# Nanobody variants against a helical face of a DUF4936 protein

A helical surface that mixes alanines with long polar side chains poses an awkward chemical problem. The alanines offer little to grip, while glutamate, glutamine and arginine are flexible and costly to take out of water. The site studied here, on a DUF4936 domain-containing protein from Chromobacteriaceae, was of this kind, and the binder was a 126-residue nanobody (VHH).

Target sequence, possibly one domain of the protein: MTATLYCYFKAPAEPETVLNRFRALQMELAAAGWAGELLRRCDDADTWMEVYPGIADRDVFRSAWQAARLRHGLSLPASEEWFQPL

Starting nanobody: EVQLVESGGGVVQPGGSLRLSCAASGFTISDYDMYWYRQAAGIERELIASIYPTGGIYYVDSVKGRFTISRDNSENTMYLQMNSLRAEDTGLYYCAKELDLDDLFEDLTLDELYVWGQGTLVTVSS

Computed backbone of the complex, before any changes:
């Protein structure tokens, strides 16, 4: 059974630089084997969310994901939520 | 006793090519995420390419199409083929091995994520 990570946060006031860093982050993670998306809340354009479906081992992914965020200068405070199918 | 030794740096004209090597000891290179970084004078280290155990590869936009990362598992060595070199490619090139850390958040720095080599200098000048 796989799980999905949802990670949401407030984007900083200069969002284009941060957006480019998240795009690079997700291209790196995709090369490592983990597809993801970057979303923006419809009702609040300053709330962004990373989504990573199909995670087989949450501890392995979380470590790789945190290292990748550090590599790309993305140590922003965020809320992490793990979900699996019902 | 994990060690990484870079070689192959040198002076080259714009448009030229170099091949860097990263010889690894104390671990099996194909089991780990491996990275090339570069550092120009007065600038922080910049990730340029990654290769993963799966064979997946990532490049930053500034080198994509010009640089090729690879590894030779029988020689336990990672390579960086650099073509169409530009003056802005000048810098100290490092290879890096991912550490086996259980938890990578809080006060970690780039230096704490990796075992680093000593670097090999690439100078692109006319």
């Amino acid at each position: 059974m796989t799980a999905t990570l949802y990670c949401y946060f407030k984007a900083p006031a200069e969002p284009e630089t941060v957006l480019n860093r998240f795009r690079a982050l997700q291209m790196e993670l995709a090369a490592a084997g983990w597809a993801g998306e970057l979303l923006r809340r419809c009702d609040d354009a300053d709330t962004w969310m990373e989504v990573y479906p199909g995670i087989a081992d949450r501890d392995v992914f979380r470590s790789a994901w945190q290292a990748a965020r550090l590599r790309h200068g993305l140590s922003l405070p965020a809320s992490e939520e793990w979900f699996q199918p019902l | 006793e994990v060690q990484l030794v870079e070689s192959g740096g040198g002076v080259v004209q714009p448009g030229g090519s170099l091949r860097l090597s990263c010889a690894a000891s104390g671990f099996t290179i194909s089991d780990y995420d491996m990275y090339w970084y570069r550092q120009a004078a007065g600038i922080e280290r910049e990730l340029i390419a990654s290769i993963y155990p799966t064979g997946g590869i990532y490049y930053v936009d500034s080198v994509k199409g010009r640089f090729t990362i690879s590894r030779d598992n029988s020689e336990n060595t990672m390579y960086l083929q650099m073509n169409s070199l530009r003056a802005e490619d000048t810098g100290l090139y490092y290879c890096a091995k991912e550490l086996d850390l259980d938890d990578l958040f809080e006060d970690l720095t780039l230096d704490e994520l990796y075992v680093w080599g000593q670097g090999t200098l690439v100078t692109v000048s006319s």

Nothing was measured at the bench; all structures and outcomes came from computational prediction. Residues were numbered sequentially along each chain, without an antibody numbering scheme. Each variant was made from the current lead and compared with it.

In the starting model, binder Y35 in CDR1 and Y114 in CDR3 both lay against target R71 and hydrogen-bonded to it. Binder Y52 and Y58 in CDR2 covered the helix around target E28. In CDR3, L110 met target R71, and L113 rested on target A67 and L70.

## CDR3 and CDR1 along the R71 helix

The first variant was L101K + Y114R. Binder L101 had only grazed target S63, whereas Y114 had engaged target R71 closely. The predicted call was reduced binding. The variant could not be placed on the target with confidence, so its contacts were unknown. Putting an arginine beside R71 plausibly traded an aromatic contact for charge repulsion, though the new lysine may have contributed.

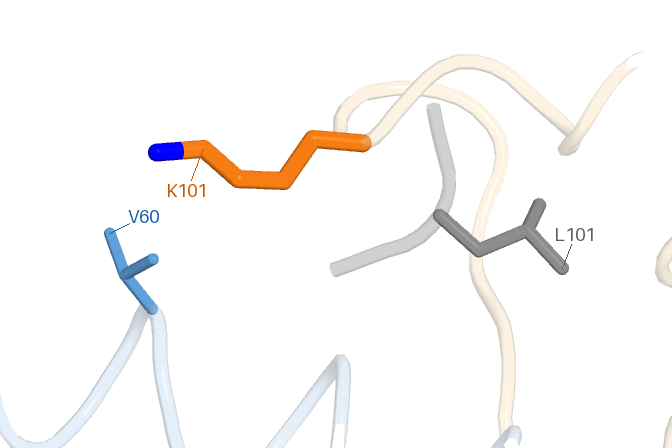
Binder L101K near target V60, overlaid on the earlier pose, with the old side chain gray, the new one orange and target residues blue. Each close-up shows one of several predicted models, with close polar atoms joined by dashes; the text counts only contacts that most of the models share.

Given L101A alone, which trimmed the leucine next to target S63, the model expected binding to be essentially unaltered. The alanine made no consistent contact with the target. The leucine apparently contributed little in this pose, and the starting design remained the current lead.

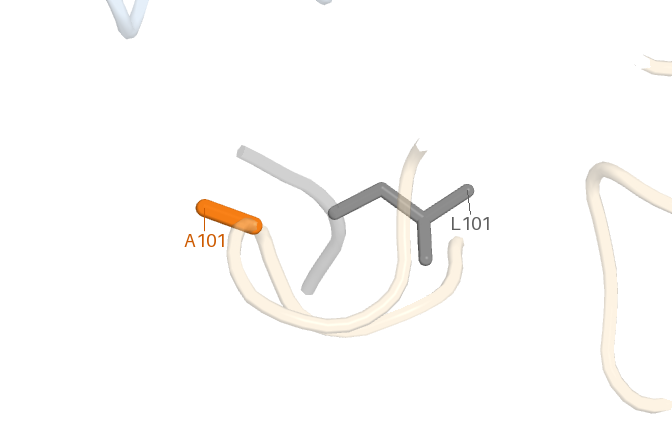
Binder L101A, with the old binder overlaid on the new pose and no target residue near enough to draw.

Y35L replaced the CDR1 tyrosine that had leaned on target R71 and hydrogen-bonded to it. Carrying it, the binder was predicted to be impaired relative to the current lead, and no reliable pose emerged. Leucine is hydrophobic but offers neither a hydroxyl nor a flat ring to arginine's guanidinium group, and either loss could have mattered.

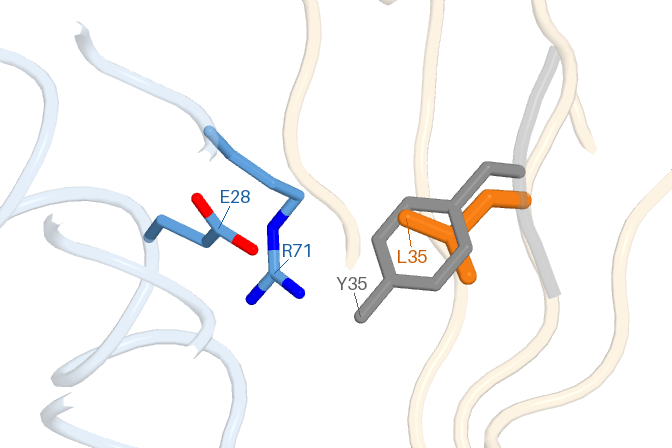
Binder Y35L with target E28 and R71.

## CDR2 opposite E28, A31 and A32

Next came G56W, at a binder glycine that had just brushed target A31. The prediction was weaker binding, with no dependable placement of the nanobody. Glycine fits tight spaces and allows backbone angles that other residues disfavor, so tryptophan may have crowded the target helix or strained the loop.

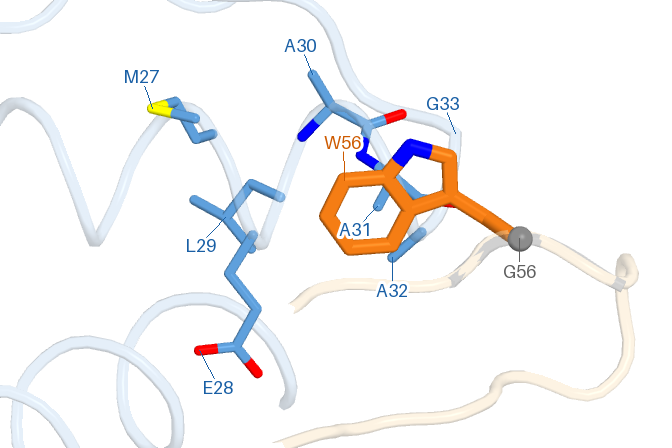
Binder G56W overlaid on the earlier pose, beside target residues M27 through G33.

Binder Y52 had covered target E28, A31 and A32 and hydrogen-bonded to E28. Given Y52L, the model expected diminished binding. It settled on no convincing complex. Leucine could not supply the hydrogen bond, and its branched shape probably covered the alanines less well than a ring.

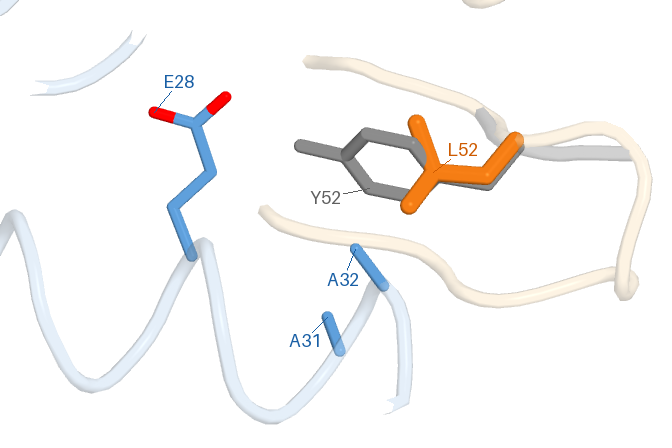
Binder Y52L overlaid on the earlier pose, with target E28, A31 and A32.

Y58R changed the tyrosine that had rested against target M27, E28 and H72. With this mutation, the binder fell below the current lead in predicted binding, and its position on the target was uncertain. Arginine could in principle pair with E28, but the result suggested that this partly nonpolar patch was better served by an aromatic ring.

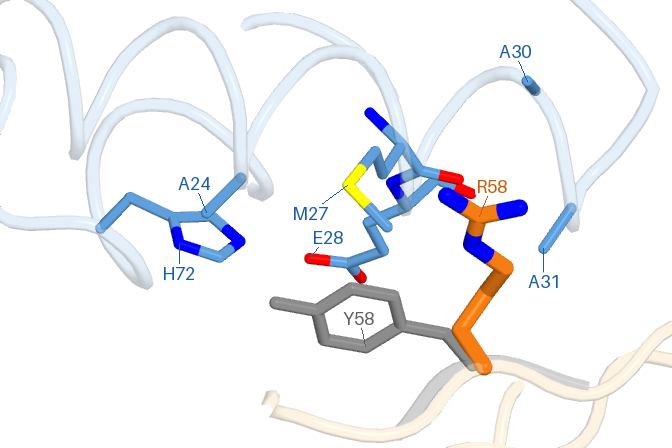
Binder Y58R overlaid on the earlier pose, with target residues including M27, E28 and H72.

Y58M + L104F altered that same tyrosine along with a CDR3 leucine that had lightly touched target S63, Q66 and A67. The computed verdict was reduced binding. There was no trustworthy pose to inspect. Flexible methionine may have been a poor substitute for a rigid ring, but this variant could not separate the two mutations.

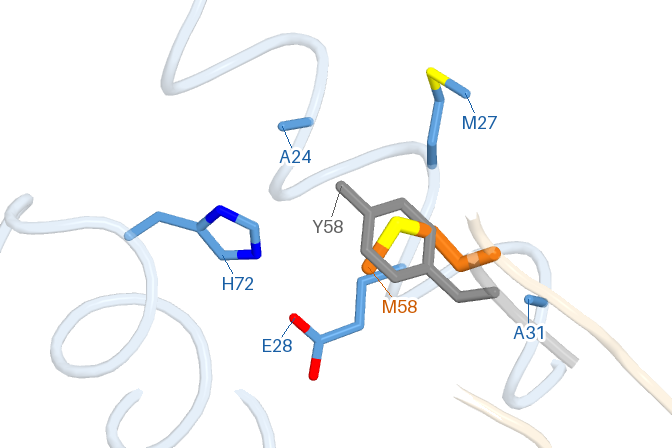
Binder Y58M with target A24, M27, E28, A31 and H72.

Y52N put a short amide where the tyrosine had spanned target E28, A31 and A32. Binding was expected to diminish, and the model found no clear docking arrangement. Asparagine can form hydrogen bonds, but it probably lacked the reach and surface area of the ring.

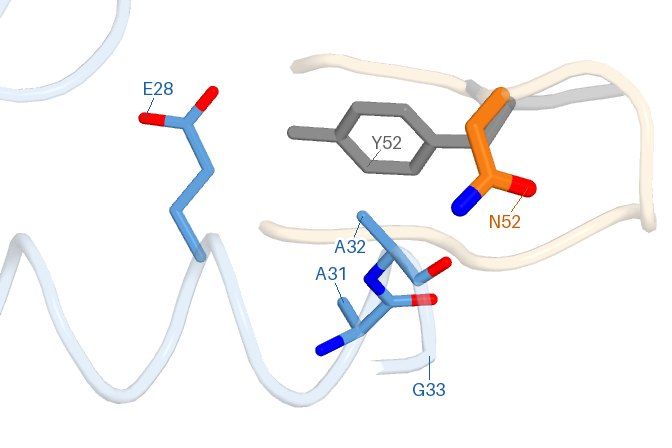
Binder Y52N overlaid on the earlier pose, with target E28, A31, A32 and G33.

Y52K exchanged the same hydrogen-bond partner of target E28 for a positive charge. Carrying it, the binder was again modelled as impaired against the current lead, with its contacts unresolved. Hydrophobic, polar and cationic replacements had now all ranked below tyrosine, suggesting that its broad aromatic shape mattered at position 52.

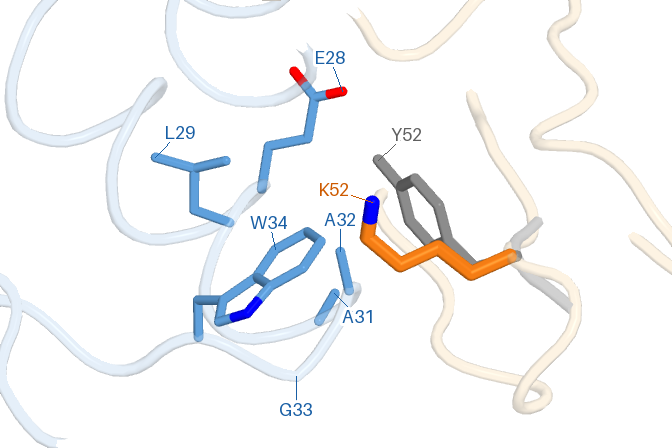
Binder Y52K overlaid on the earlier pose, with target residues including E28, A31, A32 and W34.

## The CDR3 and CDR2 edges of the interface

L104H replaced the leucine that had skimmed target S63, Q66 and A67. The predicted call was no real change in binding. Histidine found no lasting partner on the target, so the leucine's light contacts seemed dispensable. The mutation was not kept, and the starting design was still the current lead.

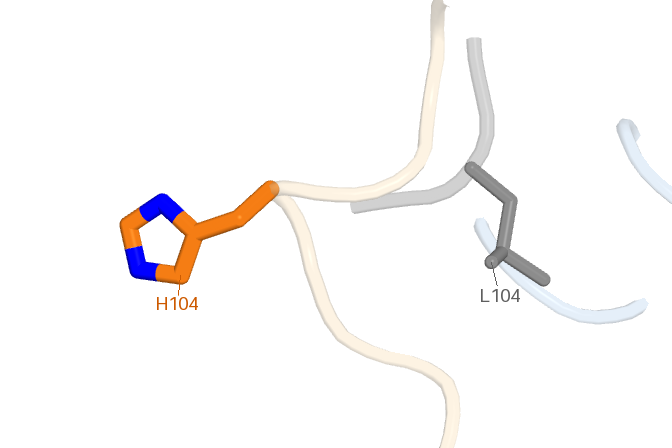
Binder L104H, with the old binder overlaid on the new pose and no target residue within drawing range.

Binder T54 had made only glancing contact with target A31 and A32. Given T54N, the model expected improved binding, and this variant became the current lead. N54 hydrogen-bonded to the backbone of both alanines. Its amide reaches farther than threonine's hydroxyl, which probably let it use the main chain, the only polar part of an alanine.

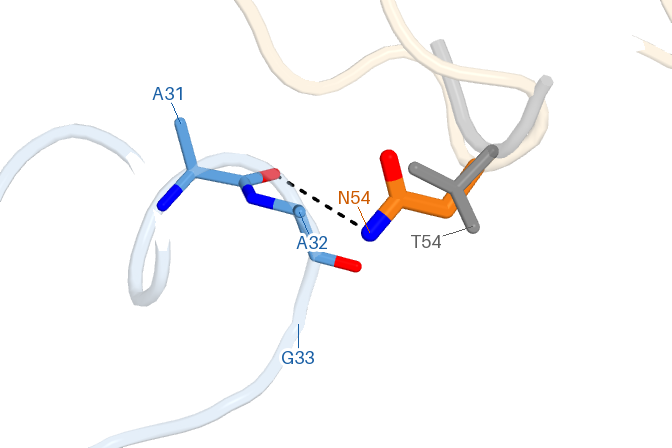
Binder T54N with target A31, A32 and G33.

Y58F + L104F removed the hydroxyl from the ring lying on target M27, E28 and H72, and enlarged a leucine that by then only grazed target Q66. Carrying both, the binder surpassed the current lead in predicted binding and replaced it. F58 kept the tyrosine's contacts and added target A24, while F104 settled against target Q66 and A67.

Better nonpolar coverage at either site could have explained the gain. Since L104F had also been part of the lower-ranked Y58M pair, the comparison hinted that a ring at position 58 mattered, although T54N had been added in between.

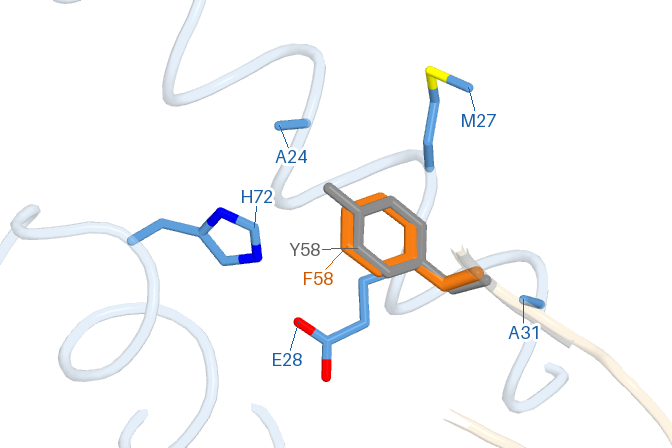
Binder Y58F with target A24, M27, E28, A31 and H72.

## CDR1 position 33 and the neighboring CDR2 loop

D33G removed a CDR1 aspartate that had no persistent contact with the target. The predicted call was enhanced binding, and the variant became the current lead. G33 had no persistent contact either, but the nanobody shifted on the target. Binder Y35 released target R71, which now lay against framework residues Y37 and L47 and hydrogen-bonded to Y37. Binder Y52 lost its hydrogen bond to target E28 and sat against target A32, W34 and A64.

The effect therefore seemed indirect. Removing a charge or loosening the backbone may have allowed the new seating, but the contacts did not reveal the cause.

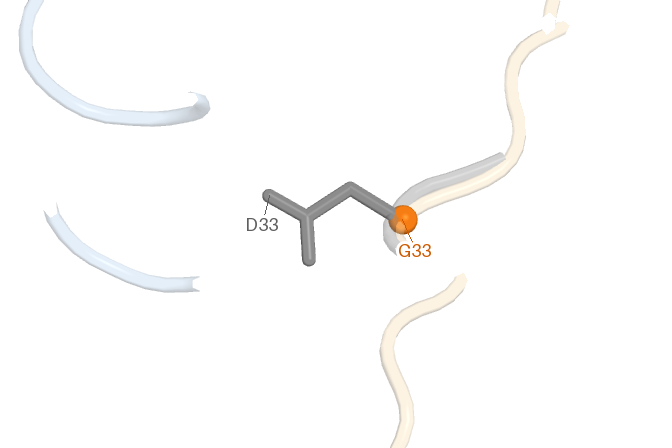
Binder D33G, with the old binder overlaid on the new pose and no target residue close enough to show.

In this pose, binder P53 rested on target V60. Given P53E, the model expected diminished binding. The glutamate made no stable contact, and the pose moved again: binder Y37 and L47 lost target R71, Y35 returned to it, and Y52 regained its contact and hydrogen bond with target E28. This partial return to the earlier arrangement suggested that proline's rigidity, or its nonpolar fit against valine, helped hold the newer one.

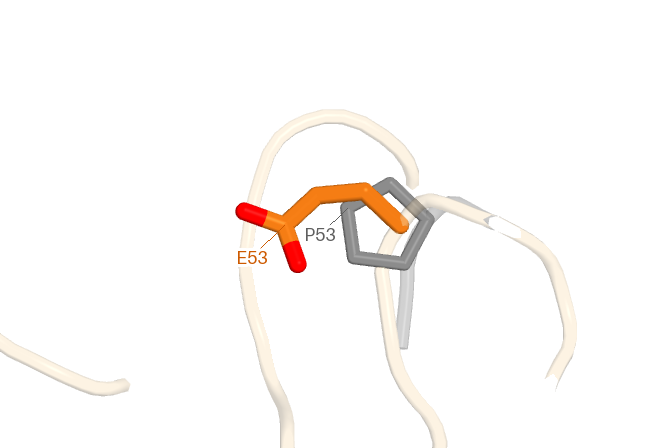
Binder P53E, with the old binder overlaid on the new pose and no target residue near enough to appear.

F58Y + L101A restored the hydroxyl to the ring touching target E28 and shortened a leucine that had no regular partner. With this pair, the binder was predicted to be impaired relative to the current lead. Y58 still met E28 and A101 reached target D59, but binder E98 lost its hydrogen bond to target S63, and binder F105 came away from target Q66.

Those CDR3 losses may have outweighed the new contact. L101A had been neutral before, but in a different pose, so the decline could not be assigned to F58Y alone.

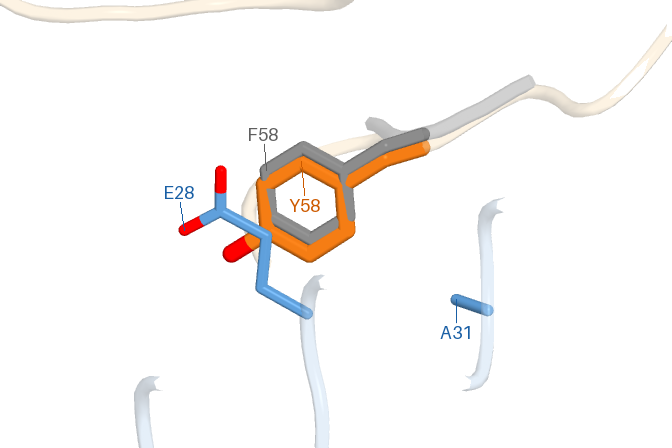
Binder F58Y with target E28 and A31.

G56K added a long, charged side chain at a glycine that now sat lightly against target A32. The predicted call was sharply reduced binding, and the model gave no credible pose. Lysine and tryptophan differ greatly in chemistry, yet both fared poorly here, pointing to a lack of room or a need for glycine's backbone freedom.

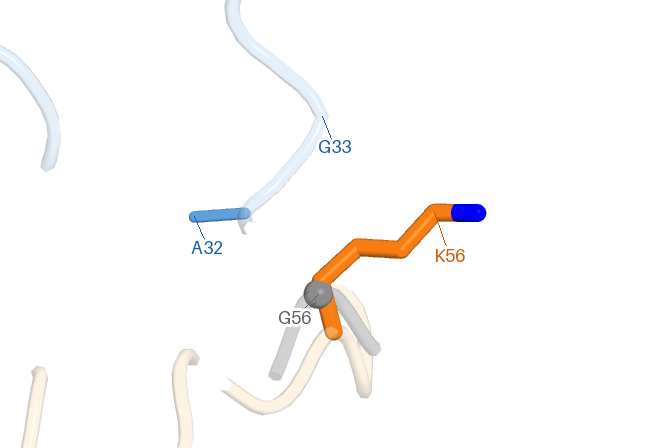
Binder G56K with target A32 and G33.

## The target helix from V60 to Q66

Binder D102 had hydrogen-bonded through its backbone to target R62, and binder F105 had lain against target Q66. Given D102R + F105L, the model expected greatly diminished binding. R102 held no consistent contact, L105 scarcely reached Q66, and the hydrogen bond from binder E98 to target S63 disappeared. Reversing the charge near R62 may have displaced the loop, while leucine offered Q66 less surface. Neither mutation was examined alone.

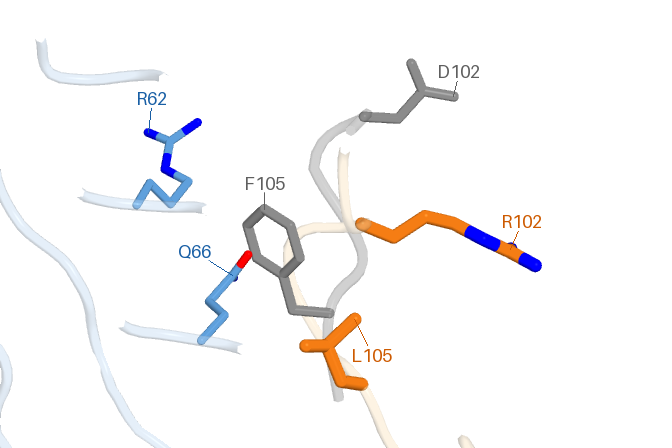
Binder D102R + F105L with target R62 and Q66.

Y35T + P53G shrank a tyrosine that now only brushed target A64 and removed the proline ring from target V60. Carrying both, the binder fell far below the current lead in predicted binding. T35 had no steady partner, and G53 hardly met V60. Binder Y37 no longer lay against target R71, E98 lost its hydrogen bond to target S63, and F105 left target Q66.

New contacts did form: binder N54 met target W34, E98 hydrogen-bonded to the backbone of target A64, and the backbone of L99 bonded to target S63. They evidently did not compensate. A looser CDR2, the space left by the tyrosine, or both may have disturbed the fit.

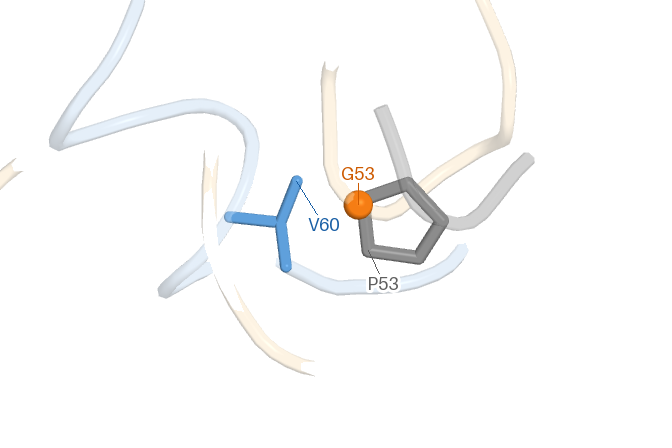
Binder P53G with target V60.

## The whole interface

The best design carried T54N + Y58F + L104F + D33G. It ranked far above the start in predicted binding, although its interface was modelled with only moderate confidence.

Final nanobody: EVQLVESGGGVVQPGGSLRLSCAASGFTISDYGMYWYRQAAGIERELIASIYPNGGIFYVDSVKGRFTISRDNSENTMYLQMNSLRAEDTGLYYCAKELDLDDFFEDLTLDELYVWGQGTLVTVSS

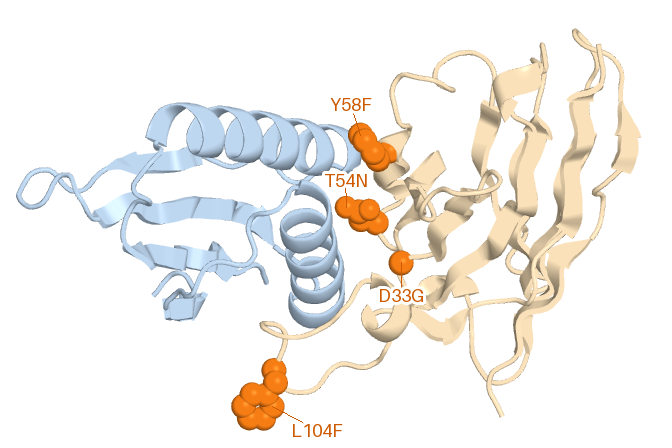
The final complex, with the target pale blue, the binder pale orange and side chains that differ from the start as orange spheres.

The predictions favored a tyrosine against target R71 in both poses. In the preferred one, reached with glycine at binder position 33, framework Y37 filled that role with L47 alongside. In CDR2 they favored tyrosine at 52 over target A32, W34 and A64, proline at 53 against target V60, and an aromatic ring at 58 beside target E28. Asparagine at 54 helped when introduced, while the phenylalanines at 58 and 104 were supported only as a pair. Neither N54 nor F104 was among the main contacts of the final pose.

In CDR3, the favored arrangement combined polar and nonpolar contacts along one helix. Binder E98 hydrogen-bonded to target S63, and the backbone of D102 and D103 to target R62. The ring of F105 covered target Q66, while leucines 110 and 113 covered the patch formed by target A67 and L70.

The predictions disfavored large side chains at binder position 56, nonaromatic replacements at 52 or 58, and loss of the proline at 53. Variants that placed arginine near target R62 or R71 also ranked lower, though each carried a second mutation. Even beside acidic target E28, the model preferred aromatic rings to the positive charges tried in their place.